User: Which surface of this phage repressor protein does the nanobody cover, and where does the design start?

The target is MVVNTQKLKGKIVEKNTTQENVAKLCGMDRTTFYRKMKKGGDDFTIGEIHSMVSGIPLTKDEAMEIFF

The starting nanobody is QVQLQESGGGLVQAGGSLRLSCAASGRTSSIQATGWFRQAPGKEREFVATILLELGLPYYTDSVKGRFTISRDNAKNTVYLQMNSLKPDDTAVYYCAASTSSRFRPGVLEYYDYWGQGTQVTVSS

Structure prediction before any mutation:
């Protein structure tokens, strides 16, 4: 299953944050986060997904549309 | 180190409902996701549904969306599968499965480390 990275980017902008800030939520640097996004998001771990859901934040429905 | 016990299977008429339960024991804090697979006679085991335990995020295979609901009760270490609008094609042995992997994919058998013994669901026409 391919992560909907365009919707994730849209939510990052909508919530007035940045990919750099989201990377920090996940415990990674900006370059690593950008690389995972470029690869279609397949490398995100469950822990990273949990951090994004709680920290951006995302609703359950948004998380399902983006990651599942 | 993790044991899974399914219950709730049985015989039901088409259009009916059943609720399956999967109780986990042992090192349950290591479990990241719990889900259900099913195997009909002569077929390979196929994915049905899974739930991420911490956040309660569910995922379903297409053929059960809108009919089946997966949920969890973390205090009881139990996951439920509510099966509504059952069809004869849903007849199978249903297996509970748990993943301790931080990198799992819901429909990929290899990410599920622990398995129950299965419970039979039979849907008569």
């Amino acid at each position: 299953m391919v992560v909907n990275t365009q919707k994730l980017k849209g939510k990052i902008v909508e919530k007035n944050t940045t990919q750099e800030n989201v990377a920090k939520l996940c415990g990674m640097d900006r370059t690593t986060f950008y690389r995972k996004m470029k690869k279609g998001g397949d490398d995100f771990t469950i822990g990273e997904i949990h951090s994004m859901v709680s920290g951006i934040p995302l609703t359950k429905d948004e998380a399902m549309e983006i990651f599942f | 180190q993790v044991q899974l016990q399914e219950s709730g299977g049985g015989l039901v008429q088409a259009g009916g409902s059943l609720r399956l339960s999967c109780a986990a024991s042992g090192r349950t804090s290591s479990i990241q996701a719990t889900g259900w697979f099913r195997q009909a006679p002569g077929k390979e085991r196929e994915f049905v549904a899974t739930i991420l335990l911490e956040l309660g995020l569910p995922y379903y295979t297409d053929s059960v969306k809108g009919r089946f609901t997966i949920s969890r009760d973390n205090a009881k270490n139990t996951v439920y599968l509510q099966m509504n609008s059952l069809k004869p094609d849903d007849t199978a042995v249903y297996y509970c499965a748990a993943s301790t992997s931080s990198r799992f994919r819901p429909g990929v058998l290899e990410y599920y480390d622990y398995w129950g013994q299965g419970t039979q669901v039979t849907v008569s026409s």

Advisor: The modelled site is a largely helical patch in the target's C-terminal half, together with nearby loops. The starting nanobody has no dependable pose on it. Every structure and binding outcome discussed here is computed, not measured. Residues are numbered sequentially along each chain, without an antibody numbering scheme. Each variant is compared with the reference, the best design up to that point.

User: What does S102D do in the nanobody's CDR3?

Advisor: Its predicted effect on binding is neutral. Neither the serine nor the aspartate version settles into a reliable pose, so there are no contacts to compare. The starting design remains the reference.

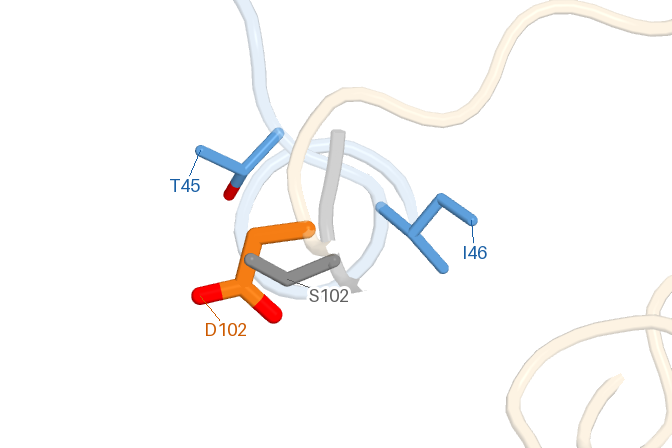
S102D is shown with the old side chain in gray, the new one in orange and target residues T45 and I46 in blue. Here and below, any dashes link polar atoms that lie close in one sampled model; the text follows the consensus of the predictions, so the two can differ.

User: And Y111E, further along that loop?

Advisor: Y111E is predicted to leave binding about the same. An aromatic ring gives way to an acidic group, but the nanobody's placement stays uncertain, and the substitution is not kept.

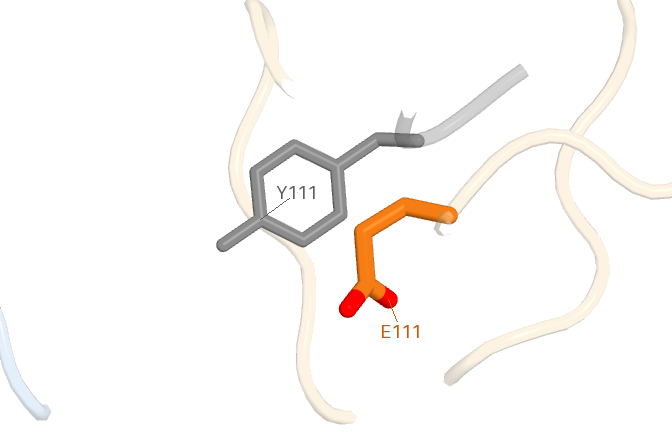
Y111E is shown with no target residue near enough to draw.

User: How does G107E fare, also in CDR3?

Advisor: It is predicted to boost binding and becomes the reference. The design now has a pose that can be interpreted, yet E107 makes no consistent contact with the target, so contacts don't explain the gain. Replacing a flexible glycine may restrict the shapes the loop can take.

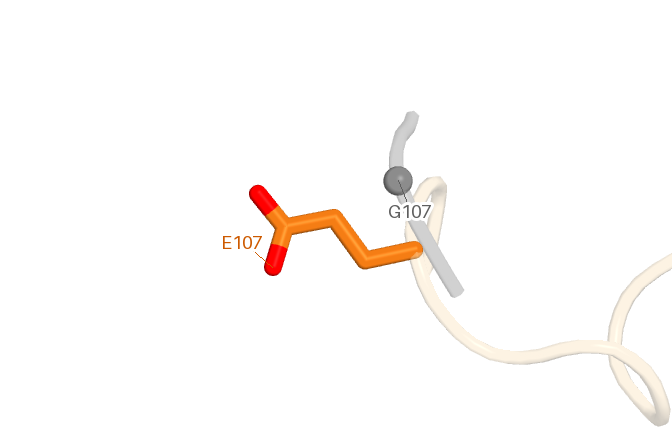
G107E is shown with no target residue close enough to include.

User: What about S102G on this reference?

Advisor: The predicted effect is negative. The backbone of binder S102 forms a hydrogen bond with the backbone of target I46, and with glycine the pose becomes unreliable. Glycine could make the same bond, so the likelier problem is extra flexibility where the loop meets the target.

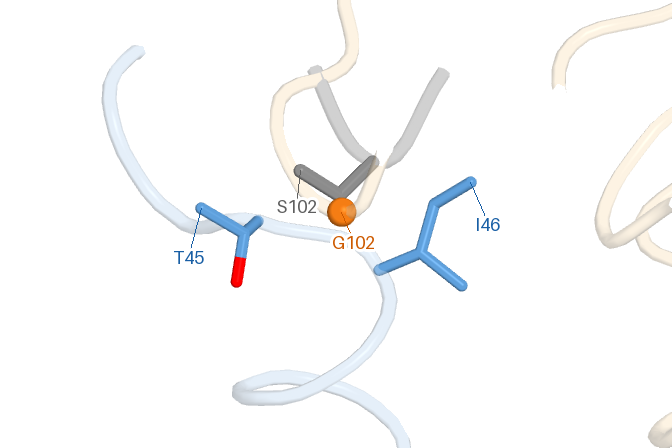
S102G appears beside target T45 and I46.

User: And S102D, now that E107 is present?

Advisor: Predicted binding is essentially unchanged. D102 keeps the backbone bond to target I46, packs against T45 and I46, and adds hydrogen bonds to T45 and to the backbone of I46 and G47. These bring no clear gain, perhaps because stripping water from a charged group offsets them. The reference keeps serine.

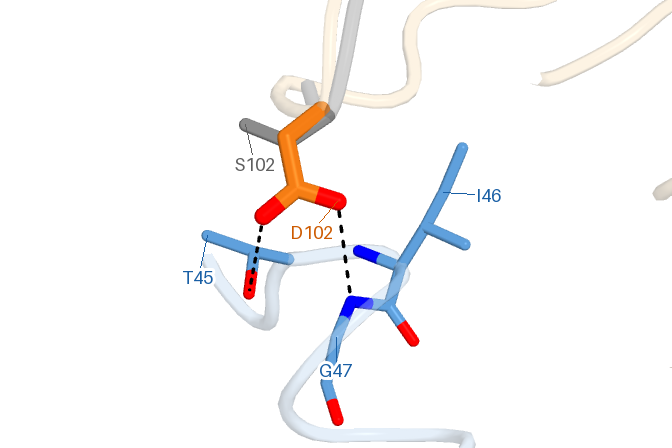
S102D appears with target T45, I46 and G47.

User: What happens with L55S in CDR2?

Advisor: L55S is predicted to diminish binding. Binder L55 rests against H50 and V53 on a target helix, while the serine variant has no dependable pose. A small polar side chain probably cannot cover that surface as leucine does.

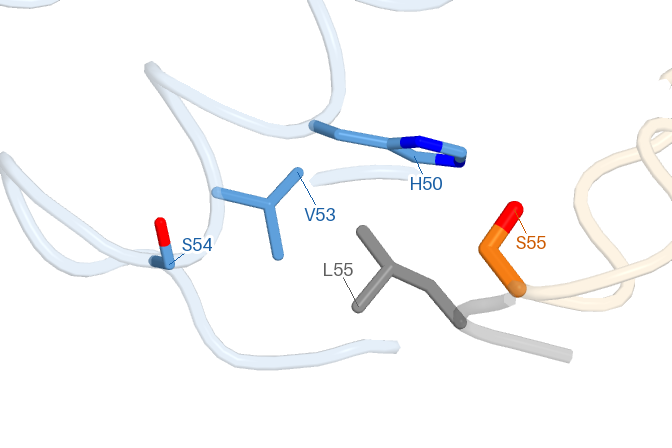
L55S is drawn with target H50, V53 and S54.

User: How about R105L in CDR3?

Advisor: The predicted effect is strongly negative. Binder R105 only grazes target D42, yet with leucine the model no longer places the nanobody reliably. So light a contact hardly explains the loss, though removing a positive charge near an acidic loop may contribute.

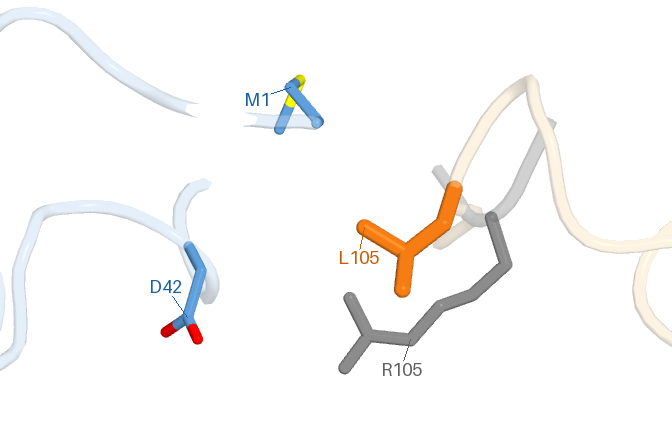
R105L is drawn with target M1 and D42.

User: What does E54I do in CDR2?

Advisor: It is predicted to diminish binding sharply. Binder E54 both packs against target H50 and forms a hydrogen bond with it. Isoleucine's side chain cannot make that bond, which may be why the pose becomes uncertain.

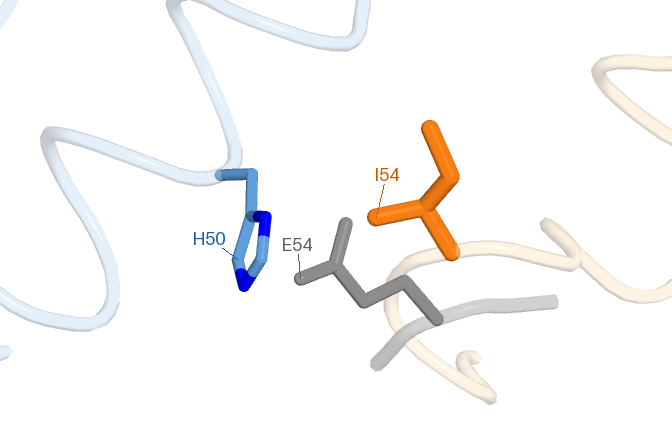
E54I is shown next to target H50.

User: And L55Q?

Advisor: Here the predicted effect is strongly negative. Leucine's packing on target H50 and V53 gives way to an unsettled pose. Glutamine is much nearer leucine's size than serine is, so the two variants together suggest that this spot needs nonpolar character as well as bulk.

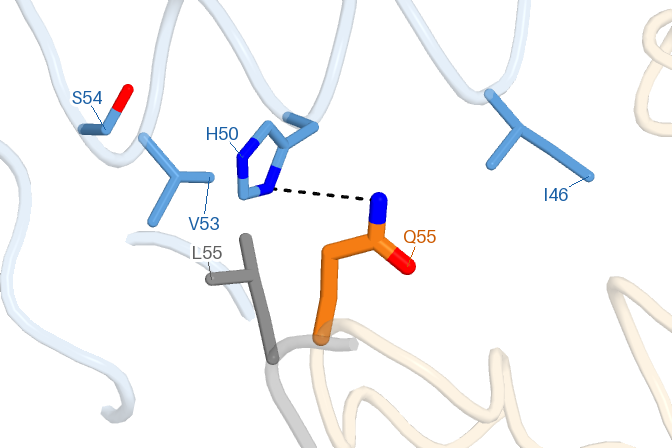
L55Q is shown among target I46, H50, V53 and S54.

User: What about G56F, the next residue in CDR2?

Advisor: G56F is predicted to diminish binding. Binder G56 makes a hydrogen bond through its backbone to target K60, and the phenylalanine variant lacks a trustworthy pose. The ring may crowd the turn, or the turn may need a backbone shape that glycine adopts most easily.

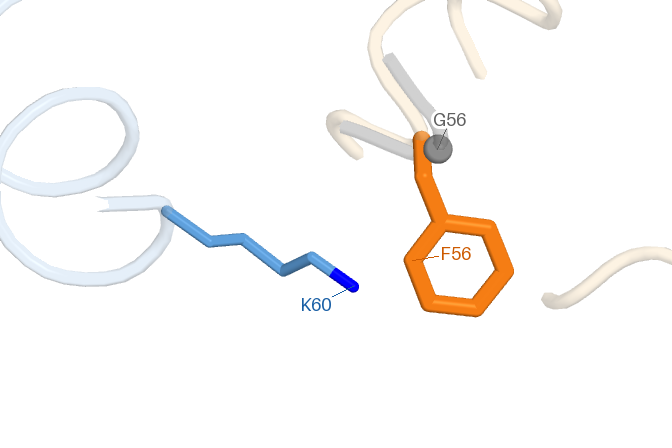
G56F appears alongside target K60.

User: How does P58T turn out in the same loop?

Advisor: A large negative effect on binding is predicted. Binder P58 lies against target M64, whereas threonine leaves the placement unresolved. Proline offers a nonpolar ring and a constrained backbone, and losing either could matter.

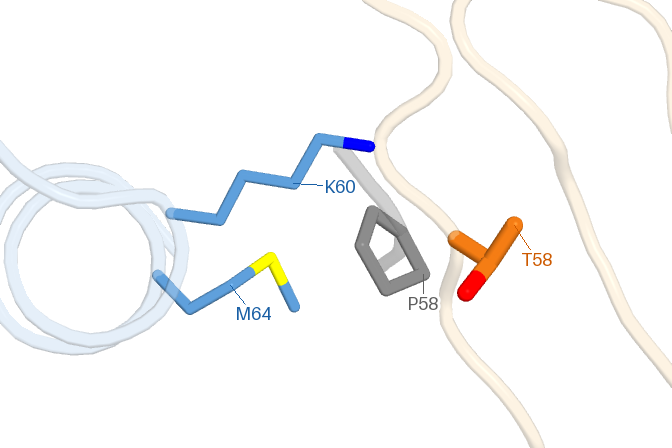
P58T appears with target K60 and M64.

User: What if the substitution is E54Y?

Advisor: It is predicted to diminish binding greatly. Glutamate's hydrogen bond and packing with target H50 are again replaced by an uncertain pose. Tyrosine can form hydrogen bonds, so this result and E54I together suggest that glutamate's charge or shape suits the histidine. The reference still carries only G107E.

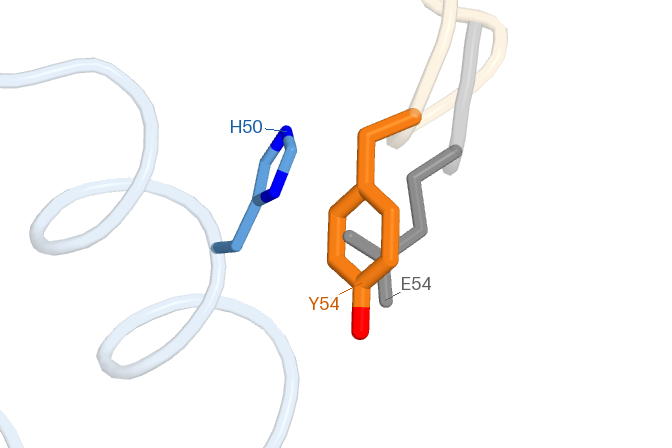
E54Y is drawn beside target H50.

User: What does F104L do in CDR3?

Advisor: The predicted effect is positive, and G107E/F104L becomes the reference. Binder F104 packs against target I46 and F68; leucine keeps both contacts and also reaches M1. Binder Y59 and P106 now lie against M1 too, and E107 forms a hydrogen bond to its backbone. The smaller, still hydrophobic side chain may leave room for the target's N-terminus to join the interface.

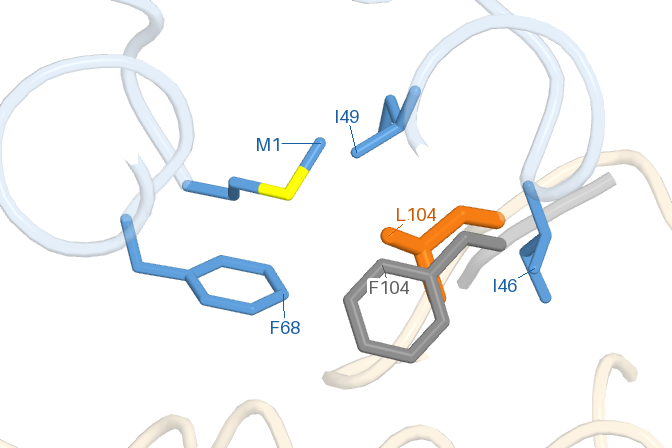
F104L is drawn with target M1, I46, I49 and F68.

User: And P106F, close by?

Advisor: P106F is predicted to diminish binding substantially. Proline touches target M1, and phenylalanine touches both M1 and F68, but neighbouring contacts shift. Binder L104 loses target F68 and picks up I49, while binder L57 loses target M64. The large ring seems to compete with L104 for F68 and disturb the fit of CDR2, so an extra contact at one position can cost more elsewhere.

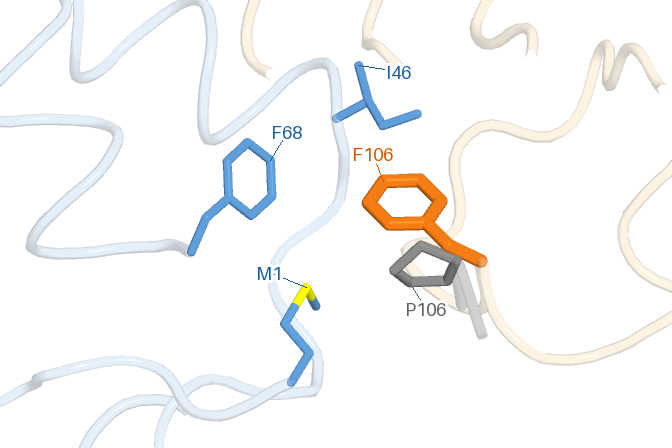
P106F is shown with target M1, I46 and F68.

User: How does R105Y compare with this reference?

Advisor: Its predicted effect is strongly negative. In this reference, binder R105 forms a salt bridge with target D43 and a hydrogen bond to the backbone of D42. Tyrosine holds no lasting target contact, and binder Y59, P106 and E107 all lose their contacts with target M1. Taken with R105L, this suggests that a long, positive side chain helps position CDR3 by the acidic loop.

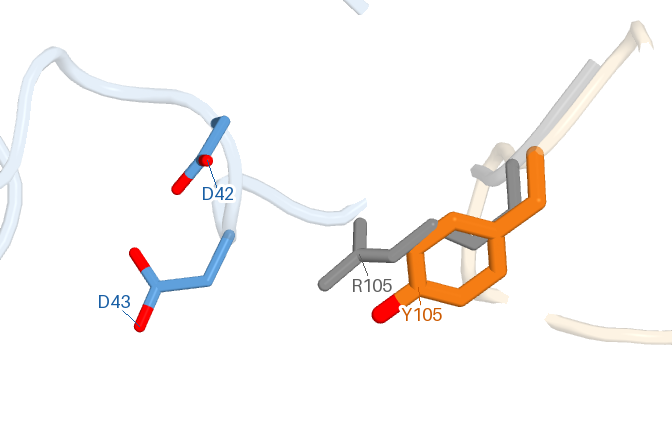
R105Y is shown with target D42 and D43.

User: What does S102D do alongside G107E/F104L?

Advisor: In this setting it is predicted to boost binding, and it is kept. D102 retains serine's backbone bond to target I46 and adds packing against T45. That small addition doesn't fully explain the gain, since the same substitution made more contacts earlier without benefit. Its value appears to depend on the rest of CDR3, which now includes L104.

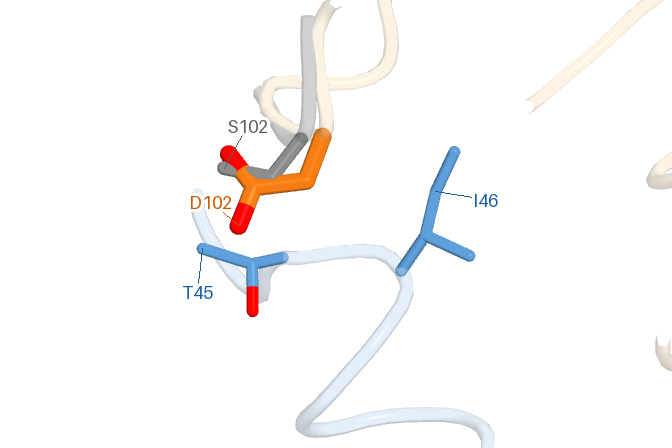
S102D is seen next to target T45 and I46.

User: Which design is best overall?

Advisor: It is S102D/F104L/G107E, with all three substitutions in CDR3. It is predicted to bind far better than the starting nanobody, although the modelled interface is only moderately certain.

Its sequence is QVQLQESGGGLVQAGGSLRLSCAASGRTSSIQATGWFRQAPGKEREFVATILLELGLPYYTDSVKGRFTISRDNAKNTVYLQMNSLKPDDTAVYYCAASTSDRLRPEVLEYYDYWGQGTQVTVSS

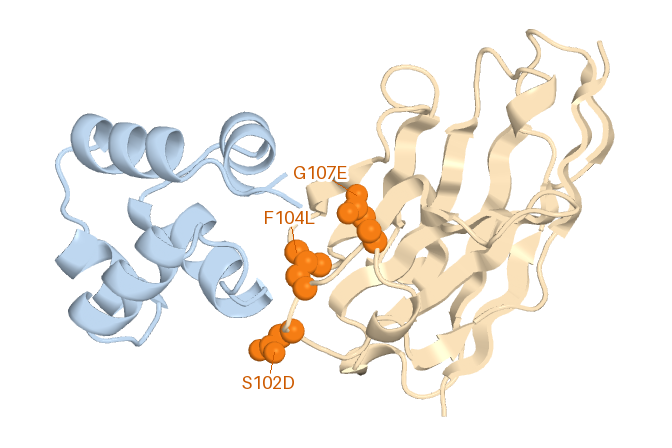
The whole final complex is shown with the target in pale blue, the binder in pale orange and the side chains that differ from the start as orange spheres.

User: So what does this target want from a binder?

Advisor: The predictions favor nonpolar cover over the helical patch and neighbouring F68. From CDR2, L52 meets target I46 and F68, L55 meets H50 and V53, L57 meets A63, M64 and F68, P58 meets M64, and Y59 meets F68. Of these binder positions, only 55 and 58 are tested by substitution. In CDR3, leucine at 104 is favored over phenylalanine against target M1, I46 and F68, with a compact proline at 106 against M1.

Around that core, the predictions favor arginine at binder 105 by target D42 and D43, and aspartate at 102 by T45 and I46 once L104 is present. They also favor glycine at 56 and glutamate at 54 and 107, although neither glutamate is among the final model's steady contacts. Framework R72 sits near the like charge of target K60, a possible repulsion that remains untested.

The changes to avoid, on these predictions, are polar side chains at binder 55 or 58, bulky rings at 56 or 106, glycine at 102, and uncharged hydrophobic or aromatic replacements for E54 and R105.